Shaping a nanobody against the UPF0235 protein EYP17_06265

A glutamate in a loop, just past the end of a helix, is the most distinctive residue at this site on the bacterial UPF0235 protein EYP17_06265. Its neighbours include other acidic residues and several arginines, so an approaching binder meets charges of both signs.

Target sequence: MCIRVRVVPRAKEDKIEGFSPDRILRVRVAAPLEKNRANERLVRVLANALEVARSQVRIVVGRTAREKVVEVKGADPGALERLG

Starting nanobody (VHH): QVQLQESGGGLVQAGGSLRLSCTTSGFTFSSANNSWFRQAPGEEREFVGRIDKSGGSTRYADSVKGRFTISRDNAKNTFYLQMNSLKTEDTAVYYCAAWVNSDKQRYWGQGTQVTVSS

All structures and binding effects here were computed rather than measured, and they may be mistaken. Numbering runs sequentially along each chain and follows no antibody scheme.

The glutamate is target E51. At the start, binder S35 hydrogen-bonded to it, R50 and R106 formed salt bridges with it, and framework residues F37 and F47 lay against it. Binder R50 and R59 paired with target D76, and binder W99 rested on target R82. Each step altered the best design so far, called the template.

In step 1, with R106→Q engineered into CDR3, the target was predicted to find the binder a far looser partner. The arginine had bridged to target E51, despite sitting near the like charge of target R82. The variant could not be placed reliably, which suggests that a neutral amide was no substitute for that charge pair.

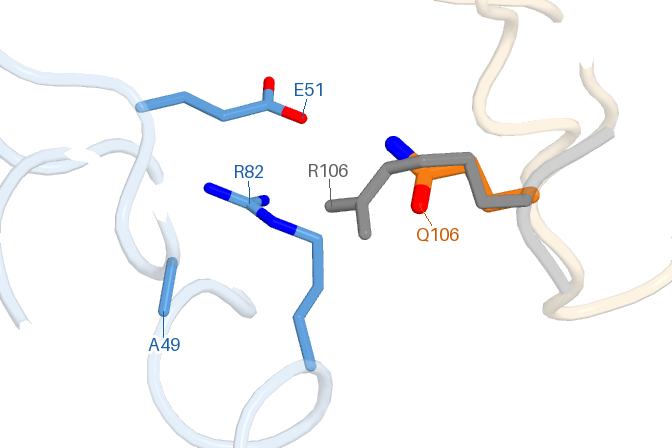
R106→Q laid onto the earlier pose near target A49, E51 and R82, with the old side chain gray, the new one orange and target residues blue. Dashes in these pictures mark polar contacts in a single prediction; the text counts only contacts that most of the models share.

Step 2, S35→D in CDR1, was flagged for a predicted loss of affinity. Serine's hydrogen bond to target E51 gave way to two carboxylates close together, and the binder took a different pose. A new salt bridge to target R82 apparently did not repay that repulsion.

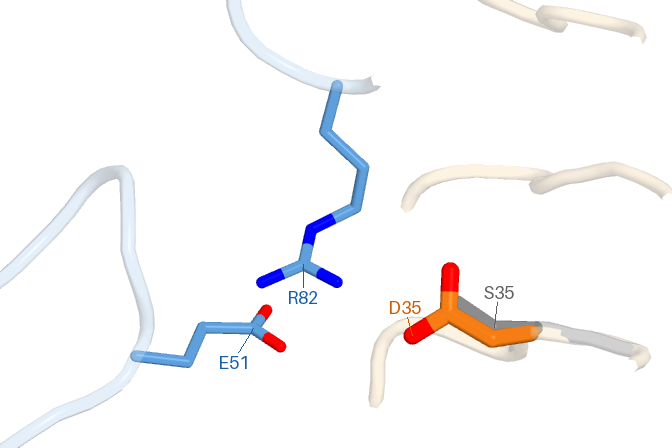
S35→D near target E51 and R82, with the old binder laid onto the new pose.

Step 3 examined R50→N in CDR2, and computed binding showed a gain over the template. Arginine had bridged to target E51 and D76 but stood close to target R82, whereas asparagine simply hydrogen-bonded to E51. Binder R59 also traded its salt bridge with target D76 for packing. Salt bridges can thus be worth giving up, perhaps here because positive charges were crowded. N50 was carried forward.

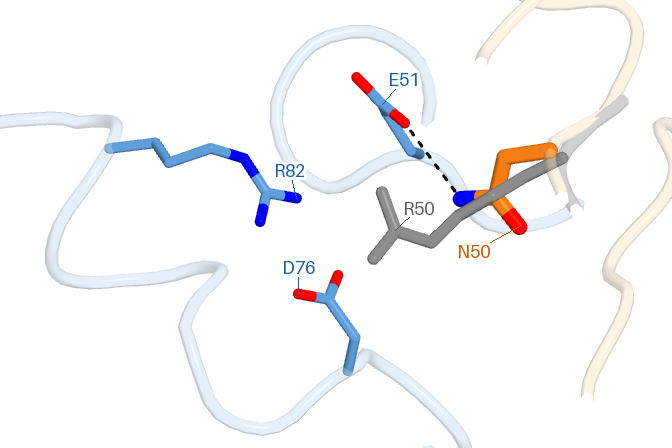
R50→N beside target E51, D76 and R82.

In step 4, the modelled grip of the CDR2 variant N50→R/K53→Y loosened. The restored arginine regained its bridges to target E51 and D76, along with its closeness to target R82. Neither residue at binder position 53 made steady contact. The result agreed with step 3, although the two replacements were not separated.

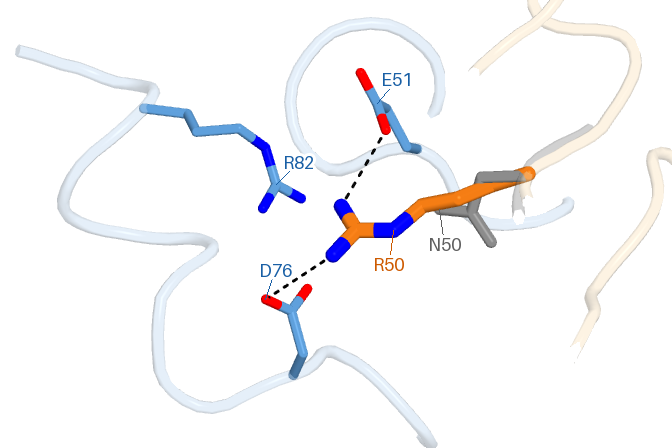
N50→R beside target E51, D76 and R82.

Step 5, N50→D/R59→Q in CDR2, was annotated with much worse predicted binding. Binder N50 had hydrogen-bonded to target E51, and binder R59 had touched target D76 and the G74 backbone. No dependable pose emerged. Adding an acid while removing a base plausibly suited this acidic patch poorly.

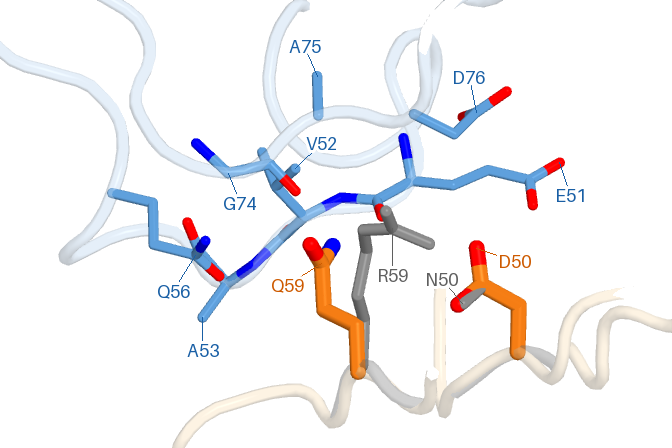
N50→D/R59→Q laid onto the earlier pose near target E51, G74 and D76.

In step 6, once S57→T was built into CDR2, the target was expected to find the binder a tighter partner. Neither side chain touched the target steadily, so direct contacts did not explain the gain. Elsewhere, binder E44 gained a salt bridge to target R44 and binder R106 a hydrogen bond to the target N48 backbone, while other backbone bonds were lost. T57 joined the template.

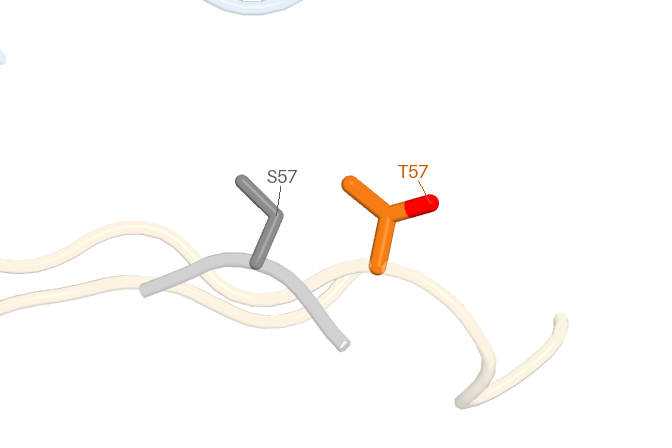
S57→T, with no target residue close enough to be drawn.

Step 7, S35→R/R106→L, drew a flag for a large predicted drop in affinity. Both original residues had bonded to target E51, and R106 had also engaged target N48. The variant had no trustworthy placement. Evidently an arginine in CDR1 did not make up for the two contacts it displaced from E51's surroundings together with the leucine.

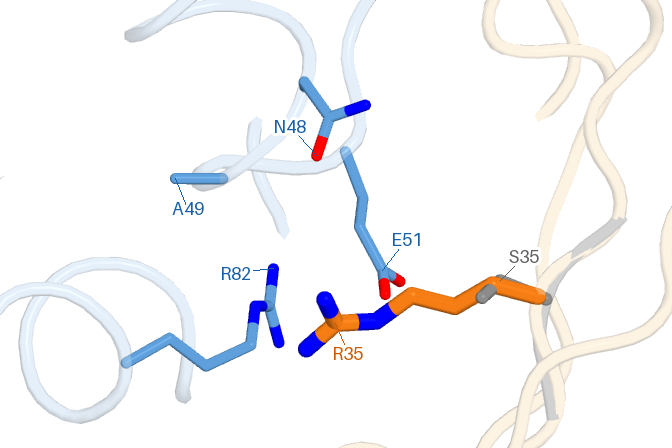
S35→R laid onto the earlier pose near target N48, A49, E51 and R82.

Step 8 tested W99→R in CDR3, and predicted binding fell far below the template's. Tryptophan had lain against target R82. Arginine kept that contact and added a salt bridge to target E51, but it set positive charge beside positive charge. An aromatic ring, which can interact favorably with a cation, was probably the better neighbour for R82.

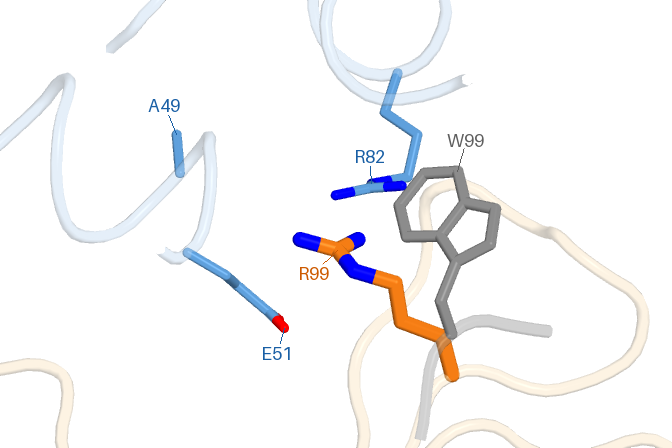
W99→R beside target A49, E51 and R82.

In step 9, the computed grip of R59→Y/W99→Y loosened greatly. The old residues had packed against target A75 and D76 and against target R82, respectively. With no reliable pose for the variant, the loss could not be assigned to either tyrosine.

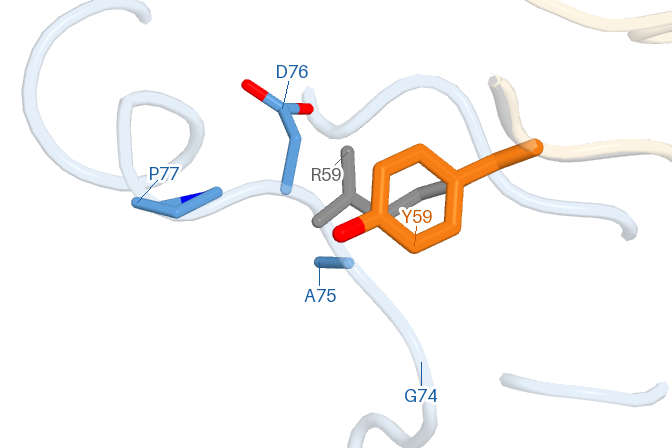
R59→Y laid onto the earlier pose near target G74, A75, D76 and P77.

The annotation for step 10, R106→E, was far worse predicted binding. The arginine had held target N48 and E51, and the variant found no convincing pose. Reversing the charge would turn attraction to E51 into repulsion. Together with step 1, this pointed to a need for positive charge here.

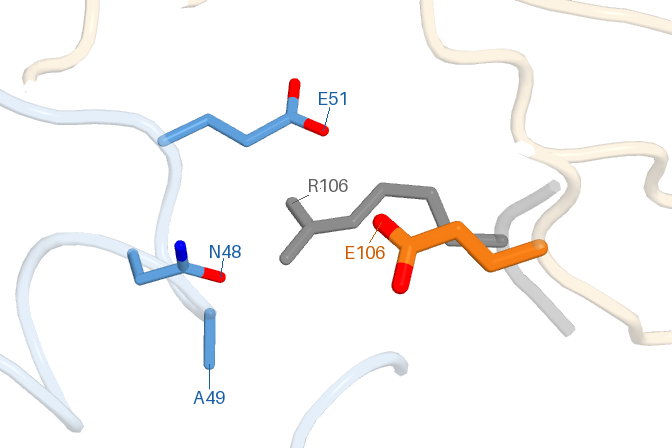
R106→E laid onto the earlier pose near target N48, A49 and E51.

With N50→H introduced in step 11, the binder was predicted to be a much looser partner. Histidine still hydrogen-bonded to target E51, but binder R106 lost its bond to the target N48 backbone, and binder R59 gained contacts with target E51 and V52. The larger ring may have disturbed its neighbours, though the contacts did not explain so large a loss.

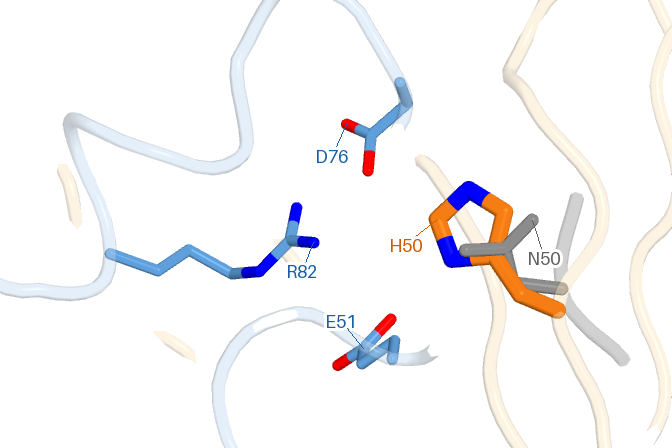
N50→H beside target E51, D76 and R82.

Step 12, S35→K/R106→Q, was flagged for a steep loss of computed affinity. It removed a hydrogen bond and a salt bridge to target E51, and no pose could be trusted. R106→Q had already fared badly alone in the starting design, and lysine in CDR1 brought no rescue.

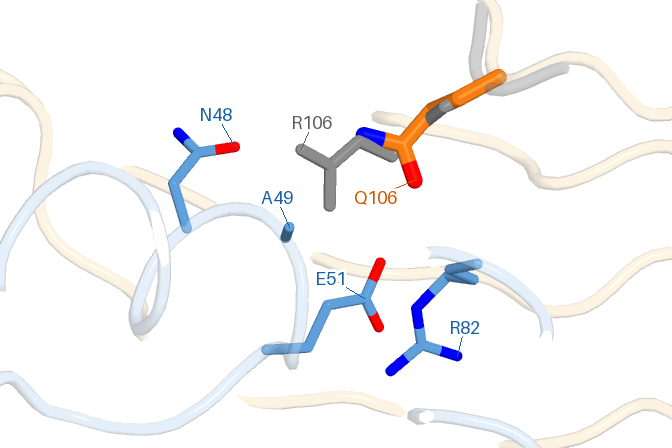
R106→Q laid onto the earlier pose near target N48, A49, E51 and R82.

Step 13 examined N50→G/K104→G, and modelled binding showed a large loss relative to the template. Binder N50 had bonded to target E51, and K104 in CDR3 had paired with target E81. Neither glycine made steady contact. Missing side chains and a more flexible backbone could both have contributed.

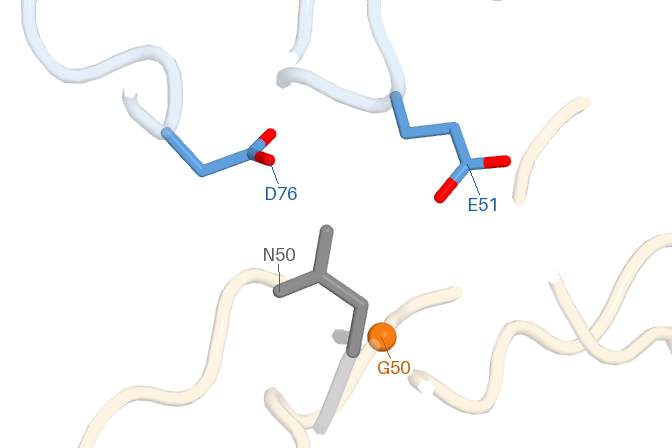
N50→G beside target E51 and D76.

In step 14, the predicted grip of N34→K/R59→A tightened. Position 34 in CDR1 made no steady contact before or after. Binder R59 had leaned on target A75 and D76, whereas alanine only grazed target E51, V52 and Q56. The pose shifted, and binder F47 gained packing and a backbone hydrogen bond with target N48. Trimming the long side chain may have let the framework settle, but neither replacement was tested alone. Both were kept.

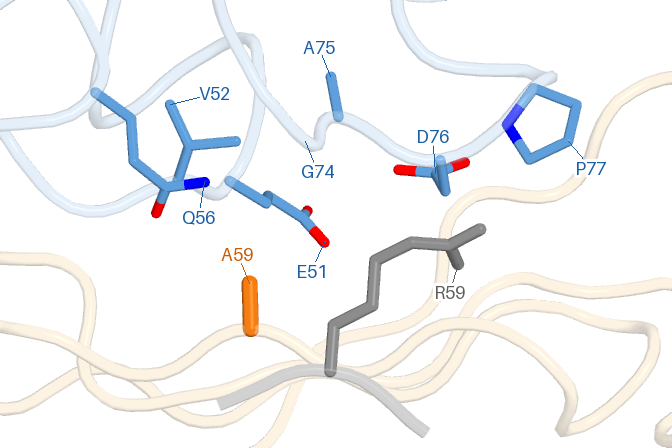
R59→A near target E51, V52, Q56, A75 and D76.

Step 15, S35→R/R106→Y, was annotated as binding far worse in the prediction. In the template, both residues bonded to target E51, and R106 also reached the target A49 backbone. The variant could not be positioned with confidence. Tyrosine cannot form the salt bridge, so this fitted the earlier results at position 106.

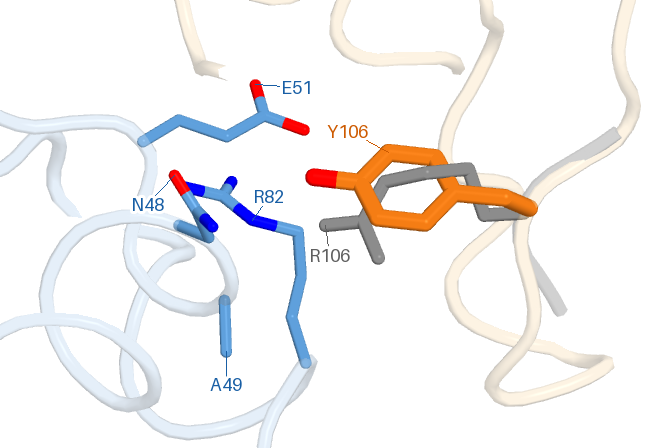
R106→Y laid onto the earlier pose near target N48, A49, E51 and R82.

In step 16, with A59→N/N101→Y engineered in, the target was predicted to find the binder a tighter partner. Where alanine had hardly reached, binder N59 packed against target V52 and hydrogen-bonded to target Q56 and the G74 backbone. In CDR3, N101's hydrogen bond to target E81 gave way to a tyrosine that lay against target G78 and E81 and hydrogen-bonded to R82. Binder N50 also gained a bond to target D76. Either replacement could have helped, since each added contact without adding charge, and both entered the template.

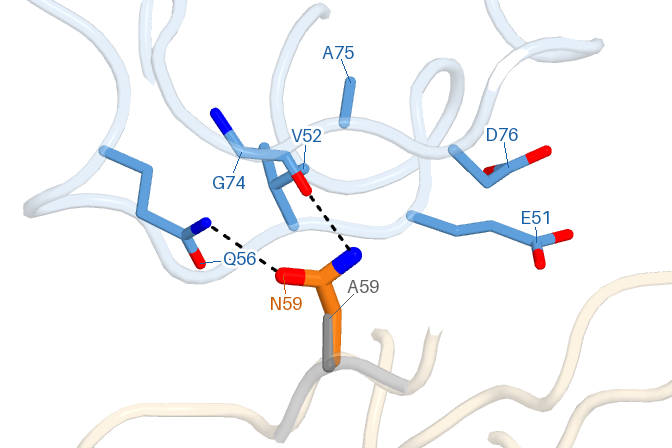
A59→N near target V52, Q56, G74 and D76.

Step 17, N59→Y, was flagged for a large predicted loss of affinity. Tyrosine gave up the asparagine's hydrogen bonds and lay against target D76 and P77, while binder F47 lost its hold on target N48. The ring was probably too bulky to sit where the amide had.

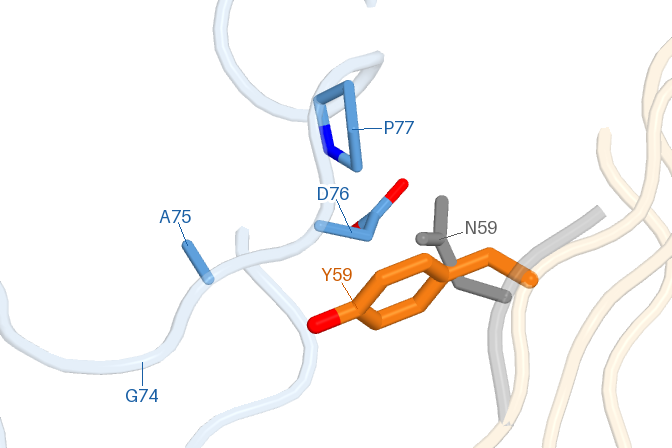
N59→Y near target G74, A75, D76 and P77, with the old binder laid onto the new pose.

Step 18 examined N50→R/Y101→F, and computed binding fell below the template's. Arginine bridged to target D76 but again stood near target R82. Phenylalanine, lacking the hydroxyl, lost the hydrogen bond to R82 and kept only its packing against target G78. Either change could account for the loss.

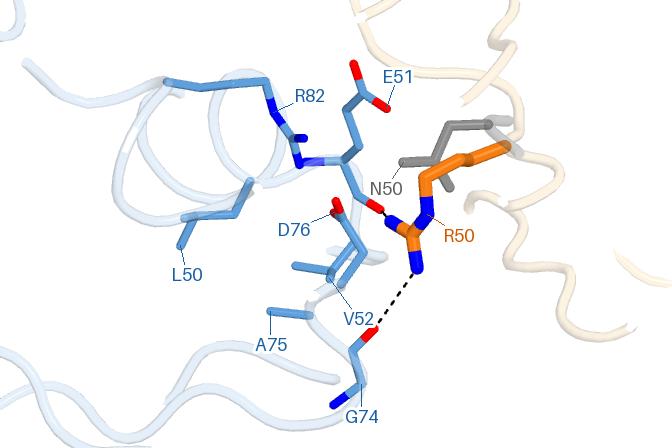
N50→R near target E51, G74, D76 and R82.

In step 19, the modelled grip of N59→Y/W99→R loosened sharply. The template had used these positions to contact target V52, Q56, G74 and R82, and the variant gave no dependable pose. Each replacement had already been costly alone.

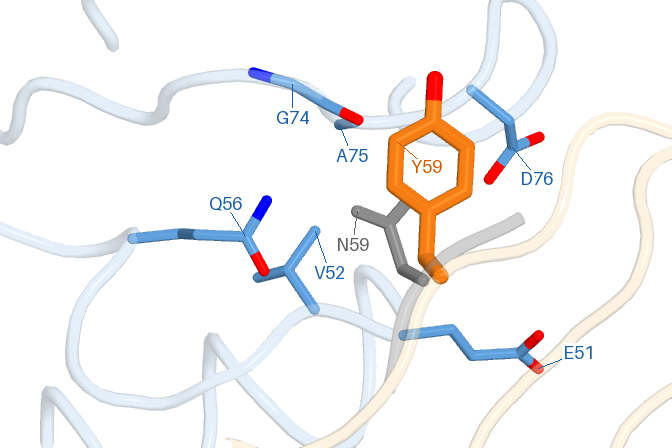
N59→Y laid onto the earlier pose near target V52, Q56, G74 and D76.

The best design was the template from step 16, which differed from the start by N34→K/R50→N/S57→T/R59→N/N101→Y. Its predicted binding was far better than the starting design's, and its interface was modelled with confidence.

Final sequence: QVQLQESGGGLVQAGGSLRLSCTTSGFTFSSANKSWFRQAPGEEREFVGNIDKSGGTTNYADSVKGRFTISRDNAKNTFYLQMNSLKTEDTAVYYCAAWVYSDKQRYWGQGTQVTVSS

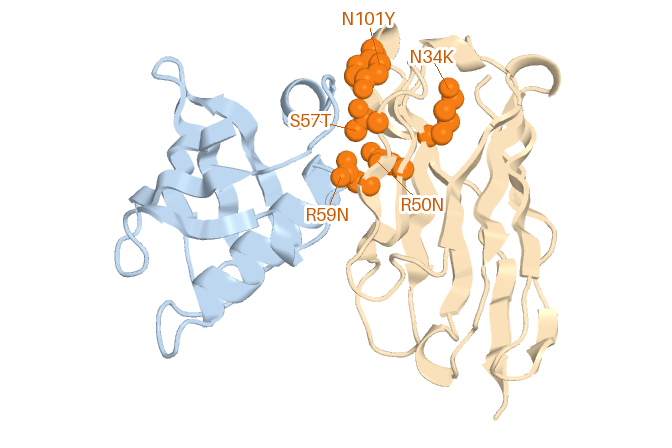
The whole final complex, with the target pale blue, the binder pale orange and the side chains that differ from the start as orange spheres.

The predictions favored a binder that surrounded target E51 with one positive partner, R106, and small neutral hydrogen-bonding side chains, N33, S35 and N50, backed by F37 and F47. They favored aromatic W99 and Y101 beside target R82, and a compact residue at binder position 59, where asparagine reached target V52, Q56 and G74. The framework held target N48 through the backbone of R45 and F47, and target S55 through D62. Binder T57 helped for unclear reasons, while K34, N59 and Y101 arrived only in paired replacements.

The predictions argued against giving up binder R106, placing an acid beside target E51, putting arginine at binder position 50 or 99 next to target R82, or fitting a ring into binder position 50 or 59. On this surface of mixed charges, they generally preferred a well-fitted neutral side chain to an extra salt bridge that brought like charges together.